# Mutating a nanobody against an iron-molybdenum cofactor biosynthesis domain

A valine sits at the center of this site, on a strand between a leucine and a lysine, with a helix of mixed hydrophobic and charged residues nearby. The target is a dinitrogenase iron-molybdenum cofactor biosynthesis domain-containing protein, and the binder is a 122-residue nanobody. All structures and binding outcomes here come from predictions, with nothing measured.

Target sequence: MKRIALSTFNNRISSRLDSADEIQILTLKDKLVKKTETIRIIPSSPLDKIQQILELNPDVLICGGLTQLCDSKLKNSKINVIPWVKGNTEEVLKEFIEGRLSETELTSEKIN

Starting nanobody: QVQLVESGGGLVQPGGSLRLSCAASGFTGLLQAMGWYRQAPGKQRELVARFIMRGGTDYADSVKGRFTISGDNAKNTVYLQMNSLKPEDTAVYYCNADIINLQVDGEPKDYWGQGTQVTVSS

Numbering is sequential along each chain, with no antibody scheme applied. At the start, the binder's Q32, I52, I100 and P108 cover the target's strand residues L32 to K34, while the binder's L30, R54 and L102 reach the helix spanning target T89 to E98. Each variant mutates the nanobody and is compared with the parent sequence, meaning the best design so far.

## 1. G55A

With G55A applied, predicted binding to the target is greatly reduced. G55 in CDR2 only grazes target K31, and with alanine there the complex cannot be modelled reliably. So small a contact explains little, but the loop may need a backbone shape that glycine adopts most easily.

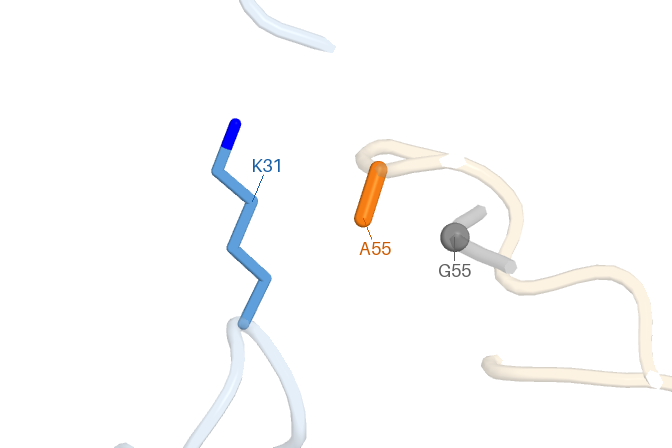
G55A beside target K31, with the old side chain in gray, the new one in orange and target residues in blue. Only one of the repeated predictions is pictured each time, with dashes for its possible hydrogen bonds; only those that persist from model to model count as bonds in the text.

## 2. Q32F

For Q32F, the computed verdict is strongly unfavorable. The CDR1 glutamine rests against target L32 and V33 and hydrogen bonds to the V33 backbone. The variant has no dependable pose. Phenylalanine might seem to suit those hydrophobic neighbors, but it is bulkier and its ring cannot make that hydrogen bond, either of which could be the cause.

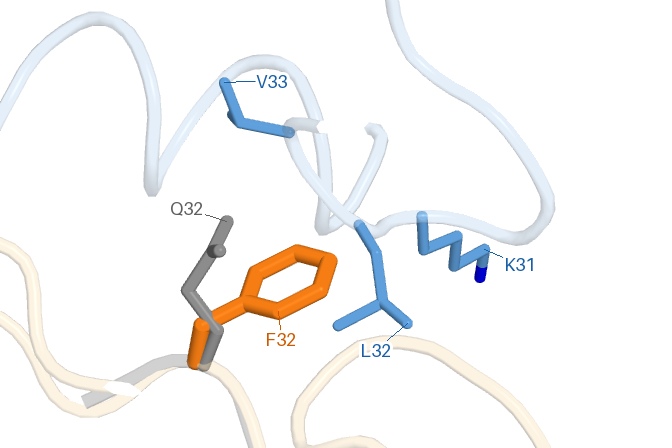
Q32F laid onto the earlier design's pose, with target K31, L32 and V33.

## 3. D110N

The D110N variant is predicted to bind much worse. D110 in CDR3 has no lasting contact with the target, yet swapping its carboxylate for an amide leaves the binding pose uncertain. The contacts don't explain this, though the charge might help organize CDR3.

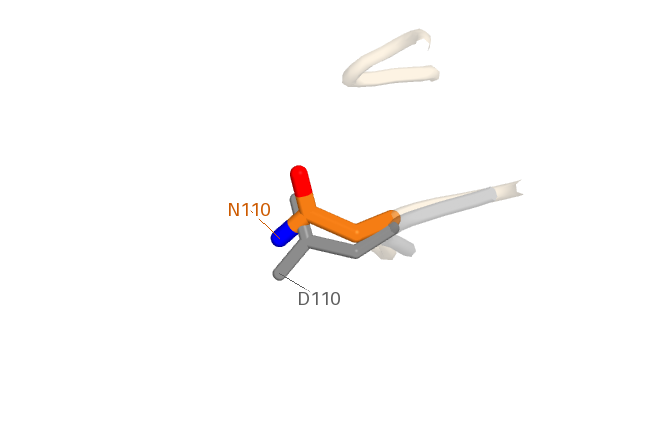
D110N, with no target residue close enough to draw.

## 4. G55P

With G55P, the binder is expected to hold the target far less firmly. The glycine's light brush with target K31 gives way to a complex with no clear arrangement. Proline restricts the backbone and removes its NH, so this fits the idea that CDR2 needs glycine's freedom here.

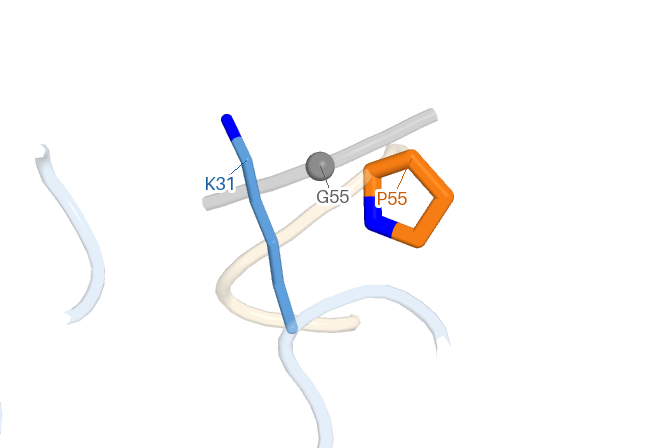
G55P next to target K31.

## 5. L30R

Predicted binding deteriorates sharply with L30R. The CDR1 leucine leans on L93 of the target helix, whereas the arginine variant finds no convincing placement. Although target E90 and E98 are nearby, a long charged side chain probably suits this hydrophobic spot poorly.

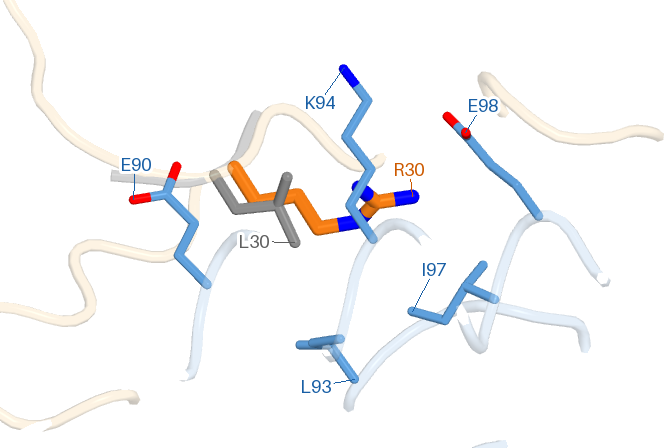
L30R with target E90, L93, K94, I97 and E98.

## 6. L102G

With L102G applied, binding is presumably reduced. L102 in CDR3 lies against target L26, T89 and E90, and its backbone hydrogen bonds to E90. Glycine keeps no steady contact, and the binder's Q103 also leaves target N11. Removing the side chain likely costs hydrophobic packing and loosens this part of the loop.

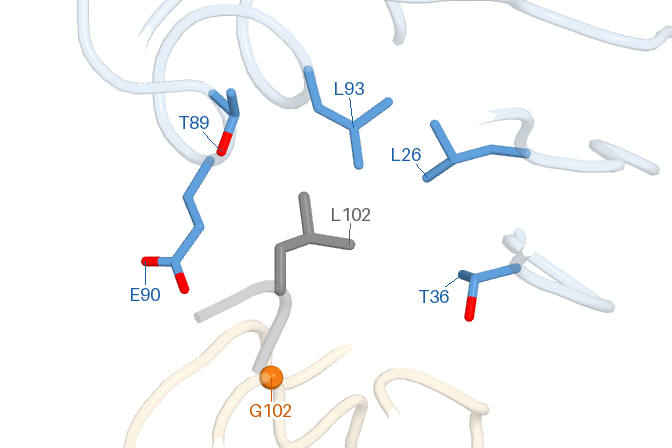
L102G with target L26, T36, T89, E90 and L93.

## 7. I52L

Looking at I52L, the predicted verdict is unfavorable. Both isoleucine and leucine at this CDR2 position touch target L32, so the contacts alone don't account for the drop. Isoleucine branches closer to the backbone, which may fit the space or support the local structure better.

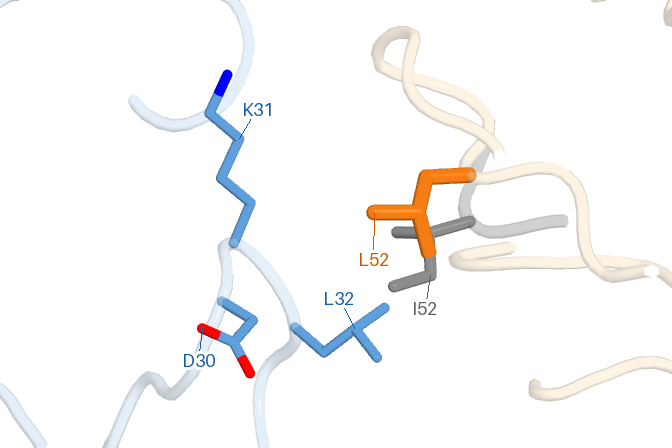
I52L with target D30, K31 and L32.

## 8. G55D

The G55D variant binds far worse in the prediction. Aspartate could in principle pair with target K31, which the glycine just reaches, but no trustworthy pose emerges. Since alanine, proline and aspartate all fare alike, the likely problem is giving up glycine, whether for its flexibility or its small size.

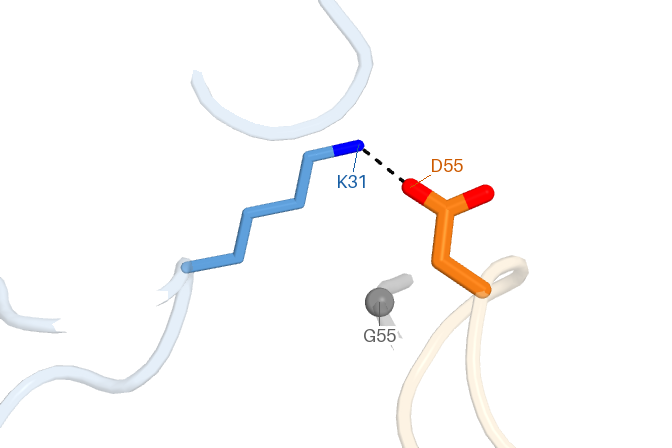
G55D alongside target K31.

## 9. L102M

With L102M, the modelled binder holds the target about as firmly, and the parent sequence stays unchanged. Methionine keeps leucine's contacts with target T89 and E90, though not the L26 contact or the backbone hydrogen bond to E90. Set against glycine, this suggests that hydrophobic bulk matters more than those particular interactions.

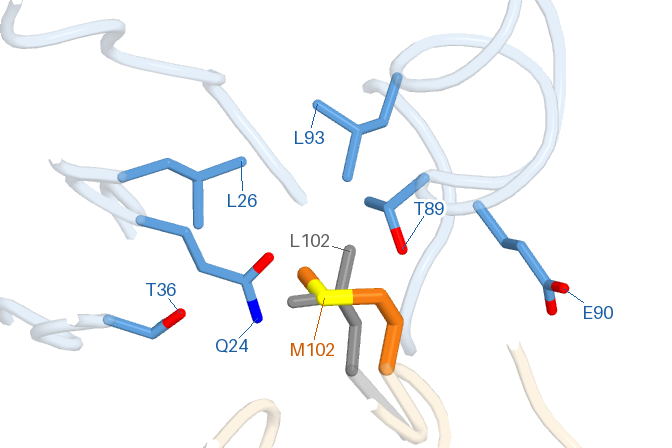
L102M with target Q24, L26, T36, T89, E90 and L93.

## 10. L30I

Predicted binding improves greatly with L30I, which becomes the parent sequence. Where leucine touches only target L93, isoleucine nestles against E90, L93, K94 and I97. Its branched, nonpolar shape seems to fit the helix face, including the carbon portions of the charged side chains.

The rest of the interface adjusts too. The binder's R54 trades packing against target K94 and E98 for K31 and F96, adding a hydrogen bond to the F96 backbone, while binder L102 loses its backbone bond to target E90. The gain may therefore reflect a broader resettling.

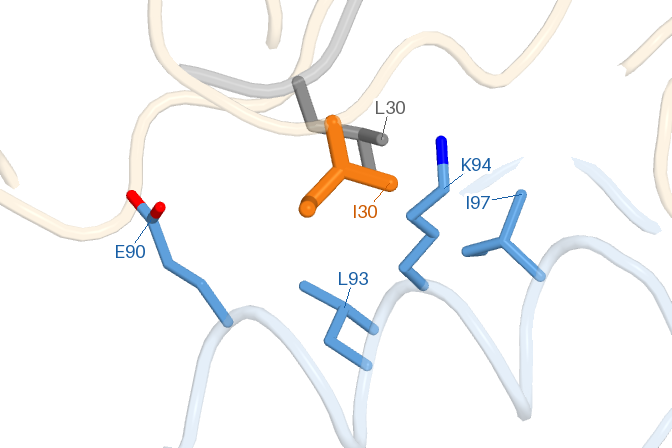
L30I with target E90, L93, K94 and I97.

## 11. R54Y

With R54Y applied, computed binding is reduced. In the parent sequence, this CDR2 arginine contacts target K31, F96 and I97 and hydrogen bonds to the backbone of F96 and I97. Tyrosine instead lies against I97 and E98, hydrogen bonding to E98.

Binder L102 regains its bond to target E90, and binder Q103 its contact with N11. However, binder I30 and I100 lose target I97, and binder G106 loses its backbone bond with T36. Arginine's reach and positive charge probably suit the end of the helix better than a rigid ring does.

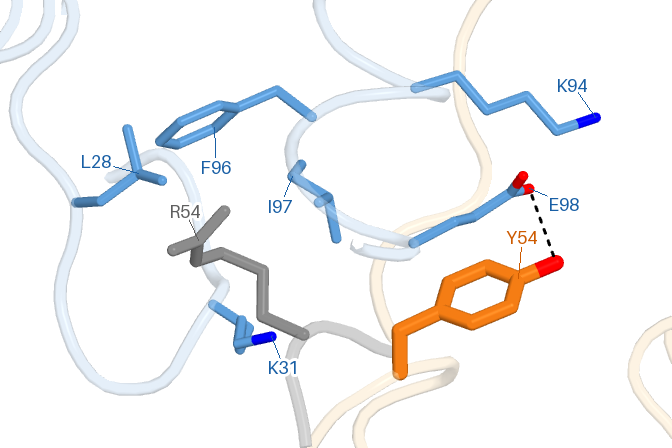
R54Y with target L28, K31, K94, F96, I97 and E98.

## 12. A33L

The modelled verdict on A33L is very unfavorable. The CDR1 alanine makes only glancing contact with target L32, and the leucine variant cannot be docked with any certainty. The larger side chain may crowd the interface or the neighboring binder loops.

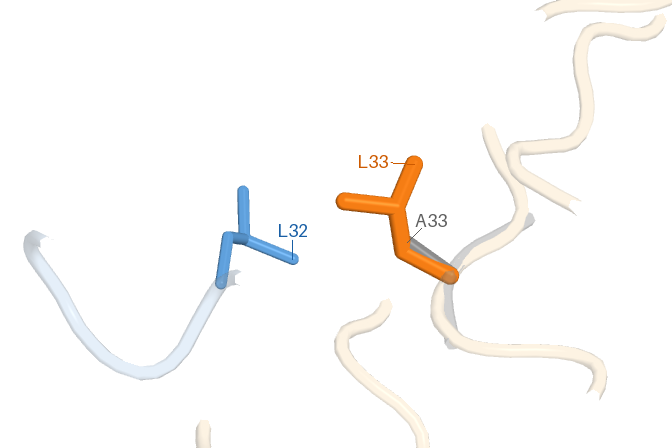
A33L laid onto the earlier design's pose, near target L32.

## 13. G29T

The G29T variant is expected to bind much worse. Glycine and threonine at this CDR1 position both just skim target E90, but the backbone hydrogen bond between binder G106 and target T36 disappears. The local contacts offer no explanation. Threonine may reshape CDR1 enough to disturb how CDR3 sits.

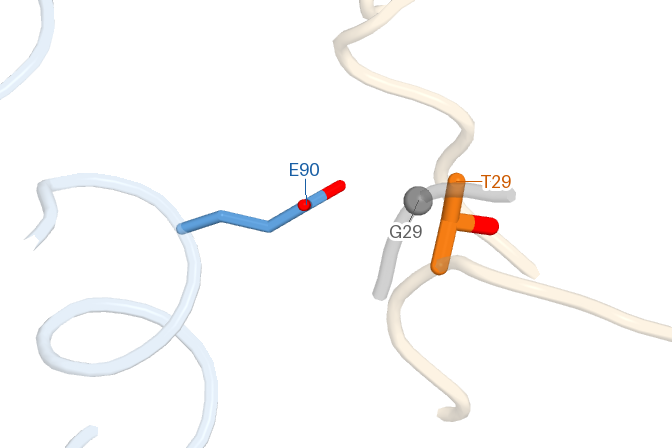
G29T beside target E90.

## 14. P108Y

With P108Y, the binder's predicted hold is far weaker. The CDR3 proline sits against target V33 and K34. Tyrosine has a free backbone NH and forms a backbone-to-backbone hydrogen bond with K34, but loses that packing.

Meanwhile, binder I30 loses target I97. Binder R54 gives up target K31 and its bond to F96, moving against E98 and the like-charged K94. The new backbone bond apparently cannot compensate for a ring that finds nothing to rest on.

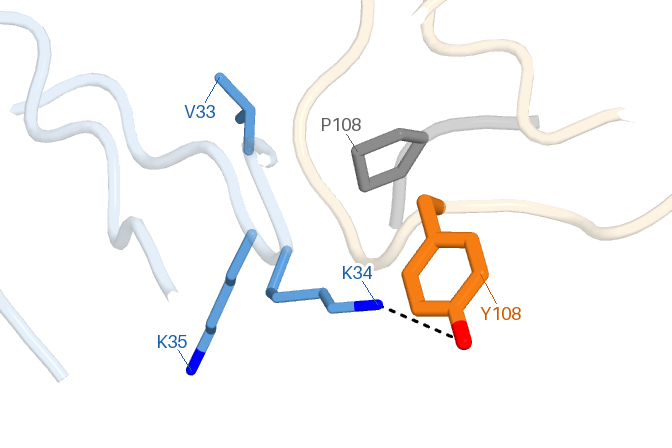
P108Y with target V33, K34 and K35.

## 15. D105N

Predicted binding holds steady with D105N, and the parent sequence is retained. D105 in CDR3 touches target E37 and T38, hydrogen bonding to both the backbone and side chain of T38. Asparagine keeps the E37 contact and the bond to the T38 backbone, so the negative charge appears dispensable.

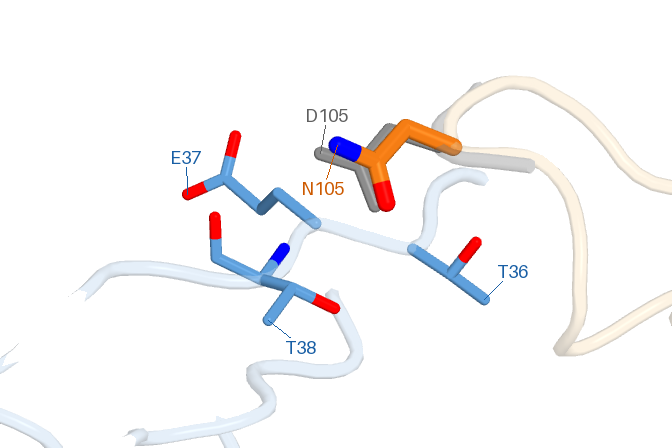
D105N with target T36, E37 and T38.

## 16. P108D

With P108D applied, binding is presumably enhanced, making L30I+P108D the parent sequence. Aspartate gives up proline's contact with target V33 but stays against K34, adding a backbone-to-backbone hydrogen bond and a salt bridge with it. Tyrosine makes the backbone bond too, so the short, oppositely charged side chain is the likelier source of the gain.

Elsewhere, binder L102 gains a backbone bond to target Q24, and binder R54 meets target K94. Binder I30 loses target L93, K94 and I97, so its broad contact with the helix does not seem essential in this setting.

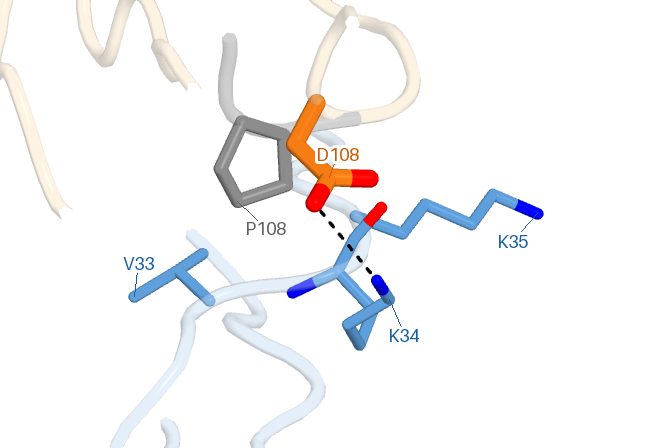
P108D with target V33, K34 and K35.

## 17. L102Q

For L102Q, the predicted verdict is strongly unfavorable. The leucine's only steady contact is now its backbone hydrogen bond to target Q24. Glutamine could make that bond too, yet the variant has no well-defined pose. It resembles the tolerated methionine in size, which points to polarity as the problem, although methionine was tested in an earlier parent sequence.

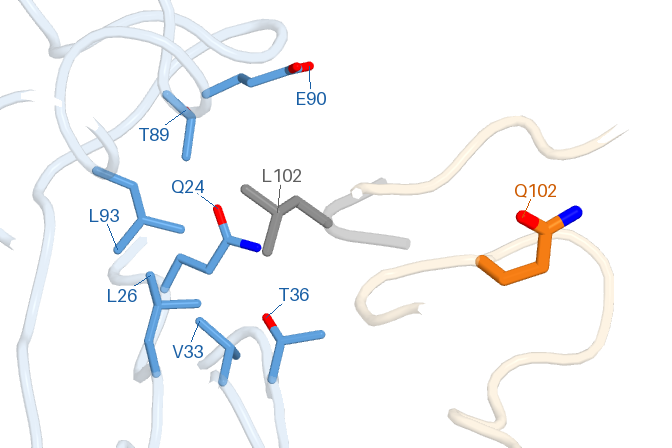
L102Q laid onto the earlier design's pose, with target Q24, L26, V33, T36, T89, E90 and L93.

## 18. L102S

The L102S variant is modelled as binding far worse. The backbone hydrogen bond at this position switches from target Q24 to T36. Binder I52 picks up target K31, while binder R54 reaches target L93 and forms a salt bridge with E90. These changes suggest that the nanobody shifts without a large nonpolar residue here, and the new contacts do not make up for it.

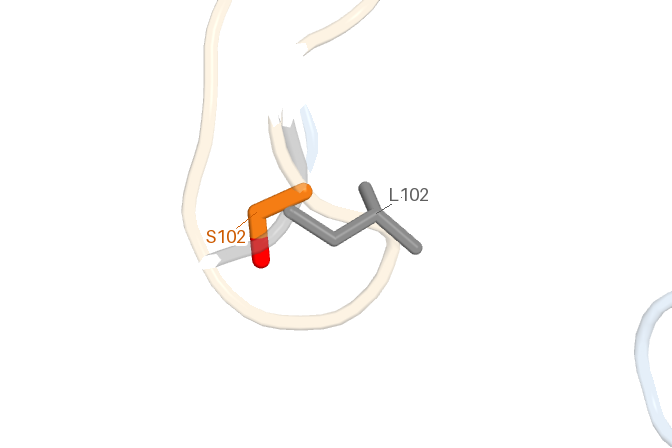
L102S with the old binder laid onto the new pose, where no target residue is close enough to draw.

## What this target wants from a binder

The best design overall is L30I+P108D. It has a confidently modelled interface and is predicted to bind far better than the starting nanobody.

Final nanobody: QVQLVESGGGLVQPGGSLRLSCAASGFTGILQAMGWYRQAPGKQRELVARFIMRGGTDYADSVKGRFTISGDNAKNTVYLQMNSLKPEDTAVYYCNADIINLQVDGEDKDYWGQGTQVTVSS

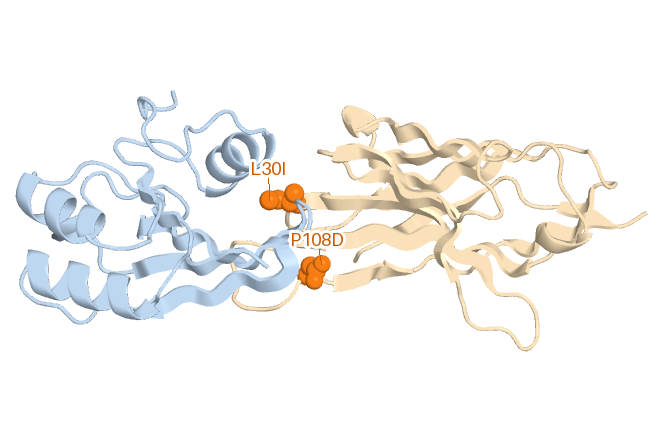
The final complex, with the target in pale blue, the binder in pale orange and the side chains changed from the start as orange spheres.

Along the target's strand, the predictions favor hydrogen bonds to the backbone, backed by packing and a matched charge. Binder Q32 bonds to target V33, which binder I100 also touches. In CDR3, D108 pairs with target K34 through both backbone and charge, E107 rests on K35, and G106 bonds to T36. Position 105 can be aspartate or asparagine, each bonding to target T38.

On the helix side, they favor isoleucine at binder position 30, finally resting on target E90, and arginine at 54, which forms a salt bridge with target E98 despite the nearby K94. Position 102 does best with a sizable nonpolar residue, leucine or methionine, and 52 prefers isoleucine to leucine.

The predictions argue against aromatic rings at binder positions 32, 54 and 108, arginine at 30, and small or polar residues at 102. They also favor keeping the binder's G29, A33, G55 and D110, where every replacement tried is costly even though these residues make little or no contact with the target.